# Shaping a minibinder against RecU

The surface this binder covers runs from the target's N-terminal loop along a helix to several neighboring loops and strands, mixing aromatic side chains with acidic ones. The target is Spiroplasma RecU, a Holliday junction resolvase, and the 94-residue minibinder meets it with two helices.

Target sequence: MFFQNRGMYLESIINYTIEFYNNERKALIFKSCPKIIINQGKYYFLNQSTVDYHGVYQGKYLCFEAKTTEQTILPWKNIKLHQWNFLLLAYKQQAISFIIIYFTIYEKYYLVFIKELLPLKQGKLTITFEWIKKNGYEIQLISPFLLDFIKIL

Starting binder: FKFEFLSNLVEAQQLKSRIKRLLAEARAKGIDVDEIEAEVEKLFEKAGDALEELKETVEAGKDDEKNERLIKEIKKLIKKLEKKHKRLIKMVSQ

This is the structural model for those sequences.
Amino acid sequence: MFFQNRGMYLESIINYTIEFYNNERKALIFKSCPKIIINQGKYYFLNQSTVDYHGVYQGKYLCFEAKTTEQTILPWKNIKLHQWNFLLLAYKQQAISFIIIYFTIYEKYYLVFIKELLPLKQGKLTITFEWIKKNGYEIQLISPFLLDFIKIL
Amino acid sequence: FKFEFLSNLVEAQQLKSRIKRLLAEARAKGIDVDEIEAEVEKLFEKAGDALEELKETVEAGKDDEKNERLIKEIKKLIKKLEKKHKRLIKMVSQ
């Protein structure tokens, strides 16, 4: 549900978009699958400490997380430490490393590179909508459901 | 059915954003919106549950009759939300 699964909308739009990119051979991007362990007939979820989306674009590794906020900010707690560490490590290895943020109250989507977020996190400053407008890149939702983010890359 | 799922999902999300903005505007004007907010929240909860179920059944690709039933339910819920949206617009503009 929108209230119980706040990421379903953005996830669905991104999944459609990466499928479109893959089919059009513009990129090769995948969503990570949850890992499941079966022990004595019971299912256990083993979450790996990587990011939700990864792939290759024009010869470079690409990785990102998708985050939805109903606030005027994206709280740092919404970016889990293992996600941040992976994105930062990828950036330091010259990967295309970013976060896609959907601000529901503004009906707007932004891409922000990890290199821009790093000094903000080090300074313990809040990720505000105003900061994102200045330091990120707005993504356009192109009909019917294409969140056209590789255009920014 | 994937196209129908995405179409209804986008429409529901847009309604949610617009209704939430109108609720905030109404409260800033001193208008009592507690009742309509509760009604809208219940409808979005039902729509979200149906959309989650539709997502799963469309991904499974196994049950066209269930997909059609869920789409009809979701469209009905969206129409109810559209009526609440129109009522809220009138409340705020008066």
């Amino acid at each position: 549900m929108f209230f119980q699964n706040r990421g379903m909308y953005l996830e669905s739009i991104i999944n459609y978009t990466i499928e479109f990119y893959n089919n059009e051979r513009k990129a090769l991007i995948f969503k990570s699958c949850p890992k499941i362990i079966i022990n004595q007939g019971k299912y256990y979820f083993l979450n790996q400490s990587t990011v939700d989306y990864h792939g290759v674009y024009q010869g470079k590794y690409l990785c990102f997380e998708a985050k939805t906020t109903e606030q005027t900010i994206l709280p740092w707690k919404n970016i889990k430490l293992h996600q941040w560490n992976f994105l930062l490590l990828a950036y330091k290895q010259q990967a295309i490393s970013f976060i896609i943020i959907y601000f529901t109250i503004y009906e707007k989507y932004y891409l922000v590179f990890i290199k821009e977020l790093l000094p903000l996190k080090q300074g313990k400053l809040t990720i505000t909508f105003e900061w994102i407008k200045k330091n990120g890149y707005e993504i356009q939702l192109i009909s019917p459901f294409l969140l056209d983010f590789i255009k920014i890359l | 059915f994937k196209f129908e799922f995405l179409s209804n999902l986008v429409e529901a999300q847009q309604l949610k954003s617009r209704i939430k903005r109108l609720l905030a505007e109404a409260r800033a004007k001193g208008i009592d919106v507690d009742e309509i907010e509760a009604e809208v929240e219940k409808l979005f909860e039902k729509a979200g549950d149906a959309l989650e179920e539709l997502k799963e059944t469309v991904e499974a690709g196994k049950d066209d009759e269930k997909n059609e039933r869920l789409i009809k339910e979701i469209k009905k819920l969206i129409k109810k939300l559209e009526k609440k949206h129109k009522r809220l617009i009138k409340m705020v503009s008066q």

All structures and binding outcomes here are computational estimates, and none has been measured. Each design is compared with the baseline, the best binder up to that point. Residues belong to the binder unless labelled as the target's.

## Design 1

Q: K16 rests on target F2 and forms a salt bridge with target E70, while L51 grazes target M8. What do K16→M and L51→K do?

A: Predicted affinity decreases sharply, and no reliable complex emerges. Methionine cannot form a salt bridge, which may contribute.

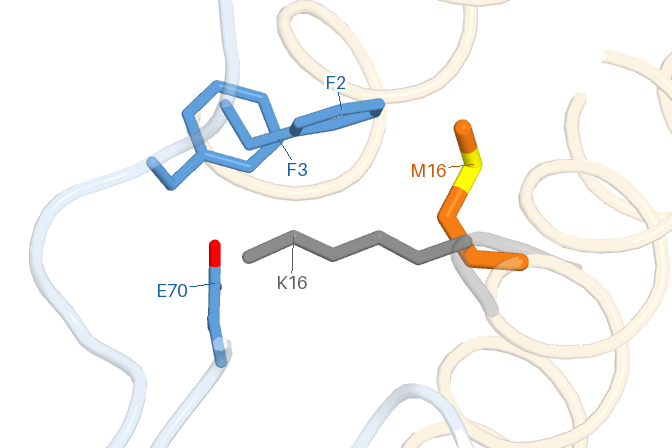
K16→M near target F2, F3 and E70, with the old side chain gray, the new one orange and target residues blue. Throughout, dashed lines are the polar contacts of just the one model drawn; a bond that most other predictions lack is treated as absent in the text.

## Design 2

Q: V10 sits against target Y9 and F145, R18 brushes target E107, and L51 brushes target M8. How do V10→L, R18→L and L51→A fare?

A: Computed binding goes down steeply. The binder's placement is uncertain, so contacts cannot identify the cause.

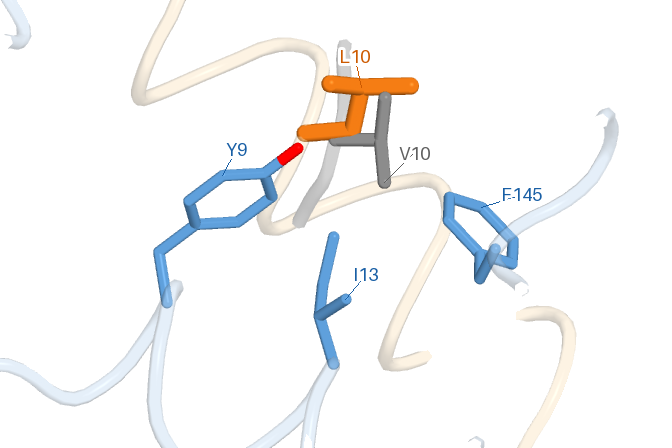
V10→L near target Y9, I13 and F145.

## Design 3

Q: On the second helix, F44 touches target F2, while E41 and G48 lack steady partners. What follows from E41→K, F44→Y and G48→N?

A: Predicted affinity holds about level. K41 reaches target F2 as Y44 and K16 withdraw from it. N48 meets target R6, which also gains salt bridges to D49 and E52. Gains and losses may cancel.

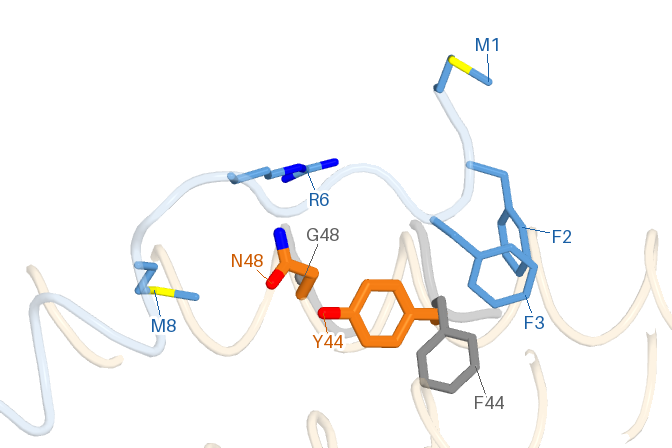
G48→N and F44→Y near target F2, R6 and M8.

## Design 4

Q: F44 leans on target F2, E52 lies against target M8, and L51 just reaches that methionine. What about F44→H, L51→W and E52→D?

A: This is a far poorer predicted binder, with no dependable arrangement on the target to explain why.

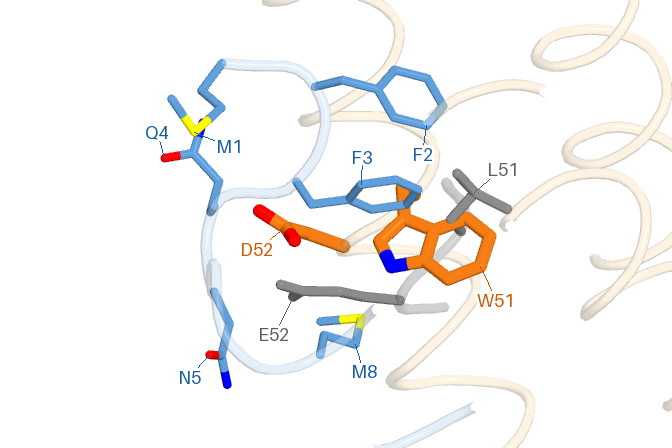
E52→D and L51→W near target F2, F3 and M8.

## Design 5

Q: L6 nestles among target S12, Y16 and F145, and K16 contacts target F2 and E70. What happens with L6→M and K16→P?

A: The pair is predicted to impair binding severely and yields no credible complex. Proline removes the charge and probably disrupts the first helix.

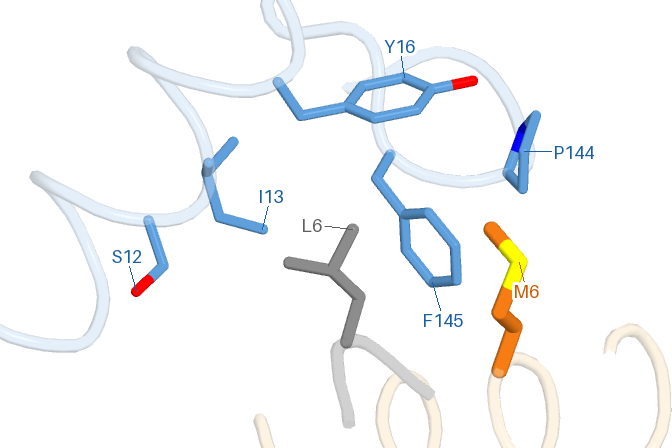
L6→M, overlaid on the baseline's pose, near target S12, Y16 and F145.

## Design 6

Q: V10 touches target Y9 and F145, and K16 pairs with target E70. R21 pairs with target E107 and hydrogen-bonds to the backbone of target I105. How do V10→F, K16→Y and R21→W perform?

A: Predicted affinity decreases greatly. F10 keeps the same partners, Y16 lies against target F2, F3 and E70, and W21 against target I105. Both salt bridges and R21's hydrogen bond are gone, suggesting that aromatic packing substitutes poorly for them.

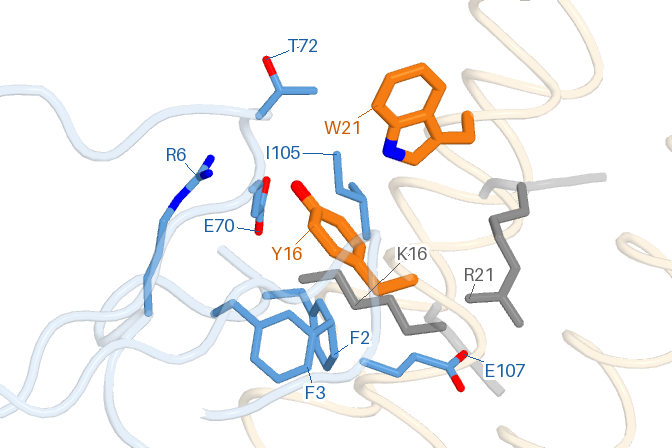
K16→Y and R21→W near target F2, F3, E70, I105 and E107.

## Design 7

Q: F5 skims target S12, and K16 contacts target F2 and E70. What comes of F5→Y and K16→R?

A: Computed binding goes down. Y5 hydrogen-bonds to target S12, while R16 keeps the salt bridge and shifts from target F2 to F3. These contacts do not explain the decline.

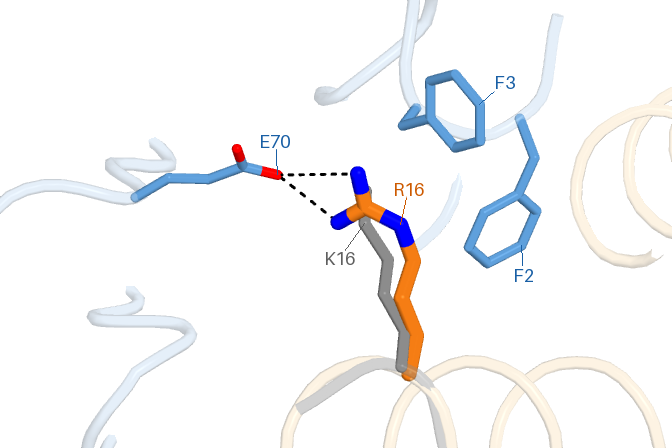
K16→R near target F2, F3 and E70.

## Design 8

Q: K2 forms a salt bridge with target E19, and G48 has no regular partner. Where do K2→S and G48→L lead?

A: Computed binding is essentially unchanged. S2 loses the bridge, while L48 settles against target Q4 and N5. Either the bridge matters little or the new packing offsets its loss.

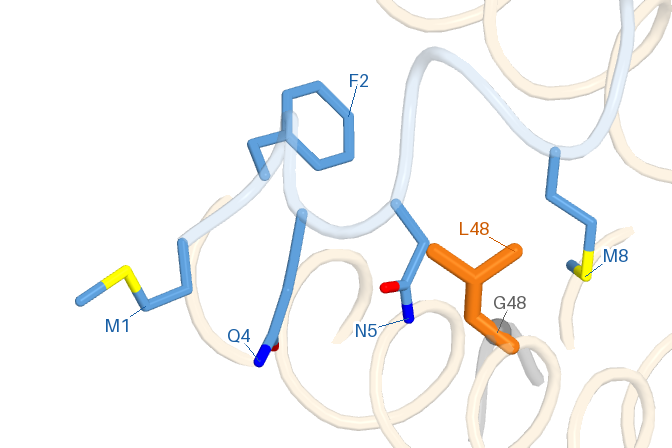
G48→L near target Q4, N5 and M8.

## Design 9

Q: K16 and K20 both pair with target E70, and K16 also touches target F2. What is the effect of K16→R and K20→L?

A: Predicted affinity increases, and both changes enter the baseline. R16 retains the salt bridge, and L20 lies against target E70 and I105. Nearby, S17 gains a hydrogen bond to target Y102 and contact with target T104, while R21 adds packing on target I105.

One positive partner may be enough for this glutamate, leaving room for a nonpolar neighbor. K16→R also appears in design 7, so arginine is no guarantee of a gain.

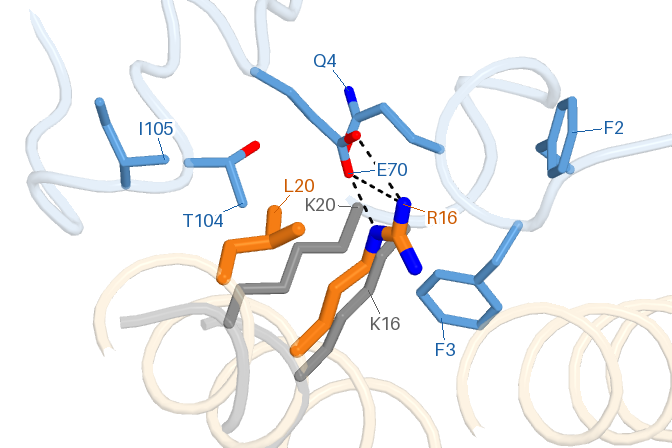
K16→R and K20→L near target E70, T104 and I105.

## Design 10

Q: In the new baseline, E41 grazes target F2, F44 grazes target F3, and G48 grazes target F3 and M8. What do E41→I, F44→Y and G48→Q bring?

A: The result is a poorer predicted binder. I41 and Y44 meet target F3, and Q48 meets target R6. However, L20 leaves target E70, and S17 loses its new contacts with target Y102 and T104. Gains on one helix may come at the other's expense.

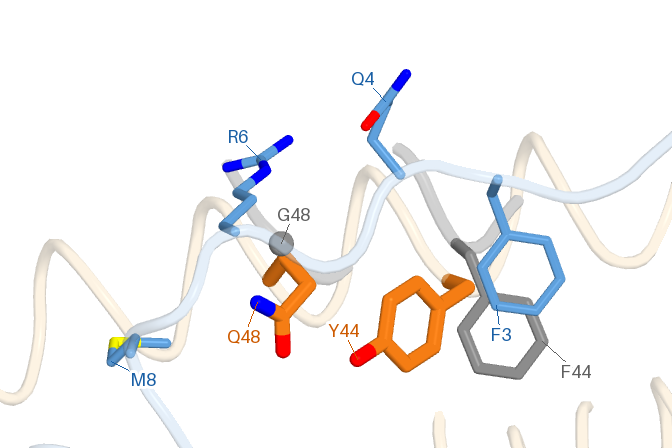
G48→Q and F44→Y near target F3, R6 and M8.

## Design 11

Q: V10 contacts target Y9 and F145, G48 lightly touches target F3 and M8, and E52 now pairs with target R6. How do V10→T, G48→W and E52→G turn out?

A: Together they are predicted to improve binding, and all three join the baseline. W48 rests against target F3 and M8 and hydrogen-bonds to the backbone of target N5, while E45 also reaches target F3. T10 keeps only target Y9, and G52 gives up the salt bridge.

Tryptophan offers a broad ring and a hydrogen-bond donor, which plausibly suits this loop, and glycine one turn away may make room. No design separates their contributions.

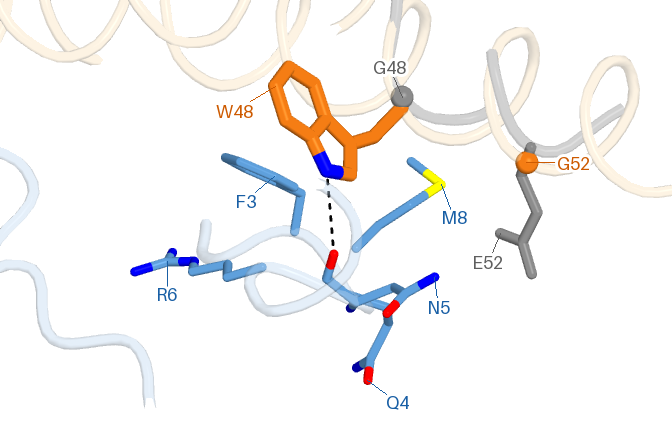
G48→W and E52→G near target F3, N5, R6 and M8.

## Design 12

Q: L6 contacts target S12, Y16 and F145. F5 skims target M8 and S12, and L51 skims target M8. What results from F5→L, L6→M and L51→I?

A: Predicted affinity decreases. I51 gains packing on target M8, but L5 has no steady contact and M6 trades target Y16 for I13. R16, F44 and E45 all lose target F3, so looser packing around that ring may be responsible.

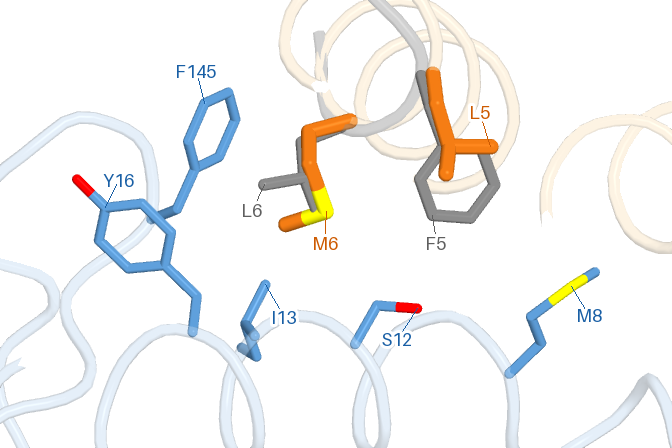
L6→M and F5→L near target S12, I13, Y16 and F145.

## Design 13

Q: R16 touches target F3 and pairs with target E70, close to the like-charged target R6. L20 also touches target E70, while E11 has no steady partner. How do E11→A, R16→P and L20→K fare?

A: Computed binding drops heavily, with no trustworthy placement. As in design 5, proline inside the helix is a likely cause.

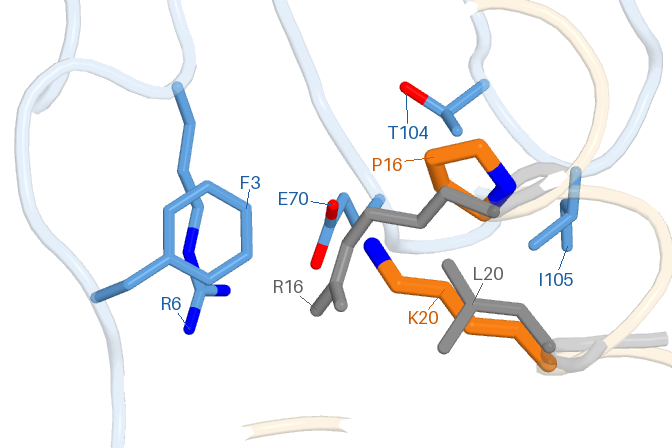
L20→K and R16→P, overlaid on the baseline's pose, near target F3, E70 and I105.

## Design 14

Q: F5 brushes target M8 and S12. R21 contacts target I105, including its backbone, and pairs with target E107. What do F5→S and R21→M do?

A: This is a much poorer predicted binder, and its position is unresolved. Methionine can supply neither of arginine's polar interactions, echoing design 6, though F5→S may also matter.

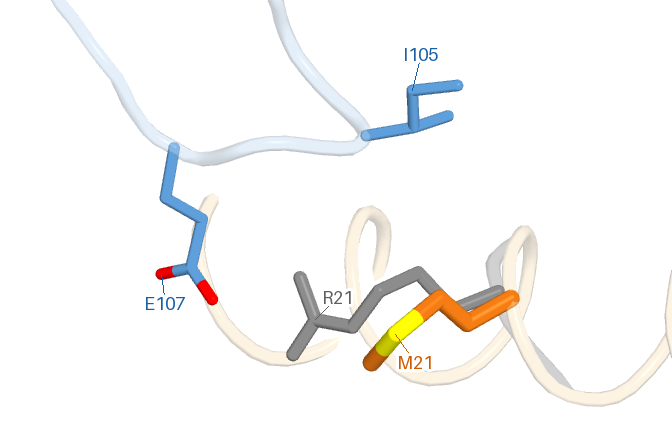
R21→M, overlaid on the baseline's pose, near target I105 and E107.

## Design 15

Q: R16 and L20 both lie against target E70, with R16 forming the salt bridge and touching target F3. What happens with R16→K and L20→Q?

A: They are predicted to impair binding substantially. K16 keeps the bridge, but Q20 contacts target F2 instead of E70. S17 loses packing on target T104, and R21 on target I105. The bridge alone seems insufficient without the packing around it.

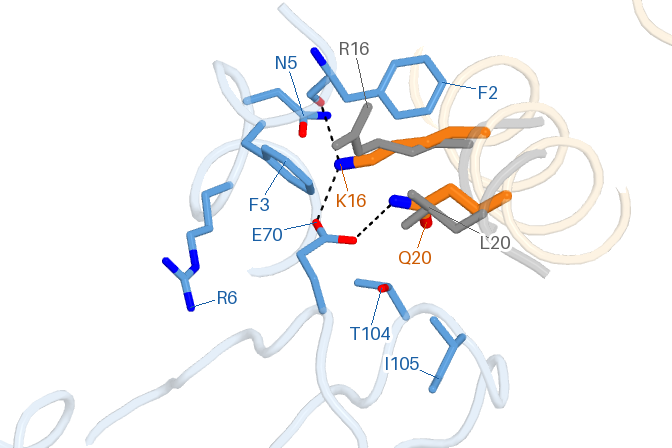
R16→K and L20→Q near target F2, E70, T104 and I105.

## Design 16

Q: L9 sits on target M8 and Y9, E41 grazes target M1, F3 and R6, and K55 pairs with target E11. What follows from L9→I, E41→D and K55→R?

A: Predicted affinity stays about the same, and the baseline stands. I9 keeps both partners, D41 meets target M1, and R55 retains the bridge while adding target M8. These conservative changes appear to preserve the essential chemistry.

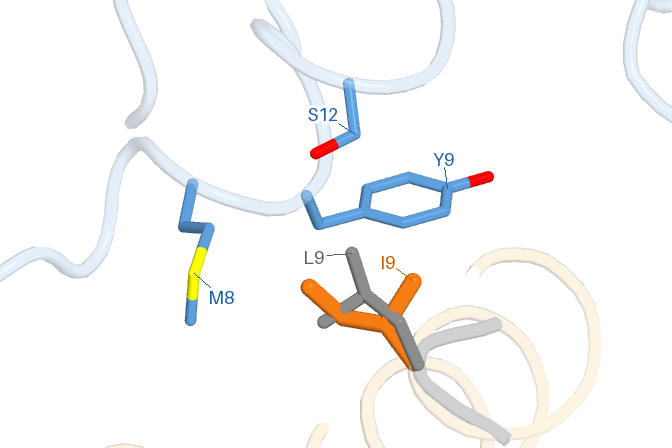
L9→I near target M8, Y9 and S12.

## What RecU wants from a binder

The best is design 11, which carries V10→T, K16→R, K20→L, G48→W and E52→G. It is a far better predicted binder than the start, with a confidently modelled interface.

Final binder: FKFEFLSNLTEAQQLRSRILRLLAEARAKGIDVDEIEAEVEKLFEKAWDALGELKETVEAGKDDEKNERLIKEIKKLIKKLEKKHKRLIKMVSQ

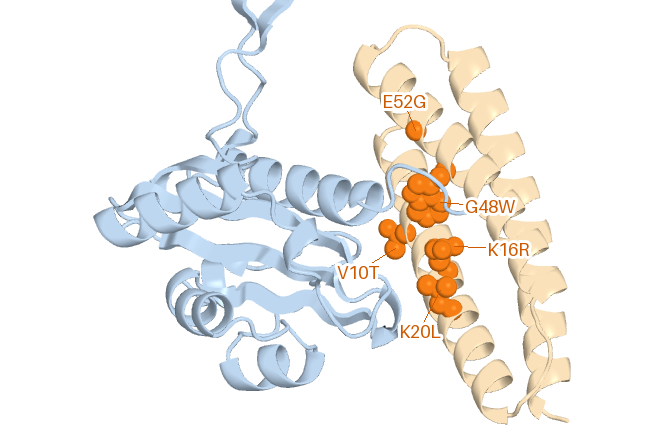
The final complex, with the target pale blue, the binder pale orange and side chains that differ from the start as orange spheres.

Because changes always come in groups, single-position preferences are inferences. Along the first helix, the predictions favor nonpolar side chains at 3, 6 and 9, covering target M8, Y9, Y16 and F145, with a compact residue at 10 and Q13 against target Y9 and Y102.

Further along, they favor R16 paired with target E70, a nonpolar L20 beside it, S17 hydrogen-bonded to the backbone of target T104, and R21 engaging target I105 and E107. On the second helix, they favor W48 against target F3, N5 and M8, alongside F44, E45 and G52, with a positive residue at 55 for target E11.

The predictions argue against proline at 16, uncharged replacements for R16 or R21, a polar residue at 20 and extra bulk at 10. Every design that alters F5, L6 or L51 also loses predicted affinity, so those are best left alone.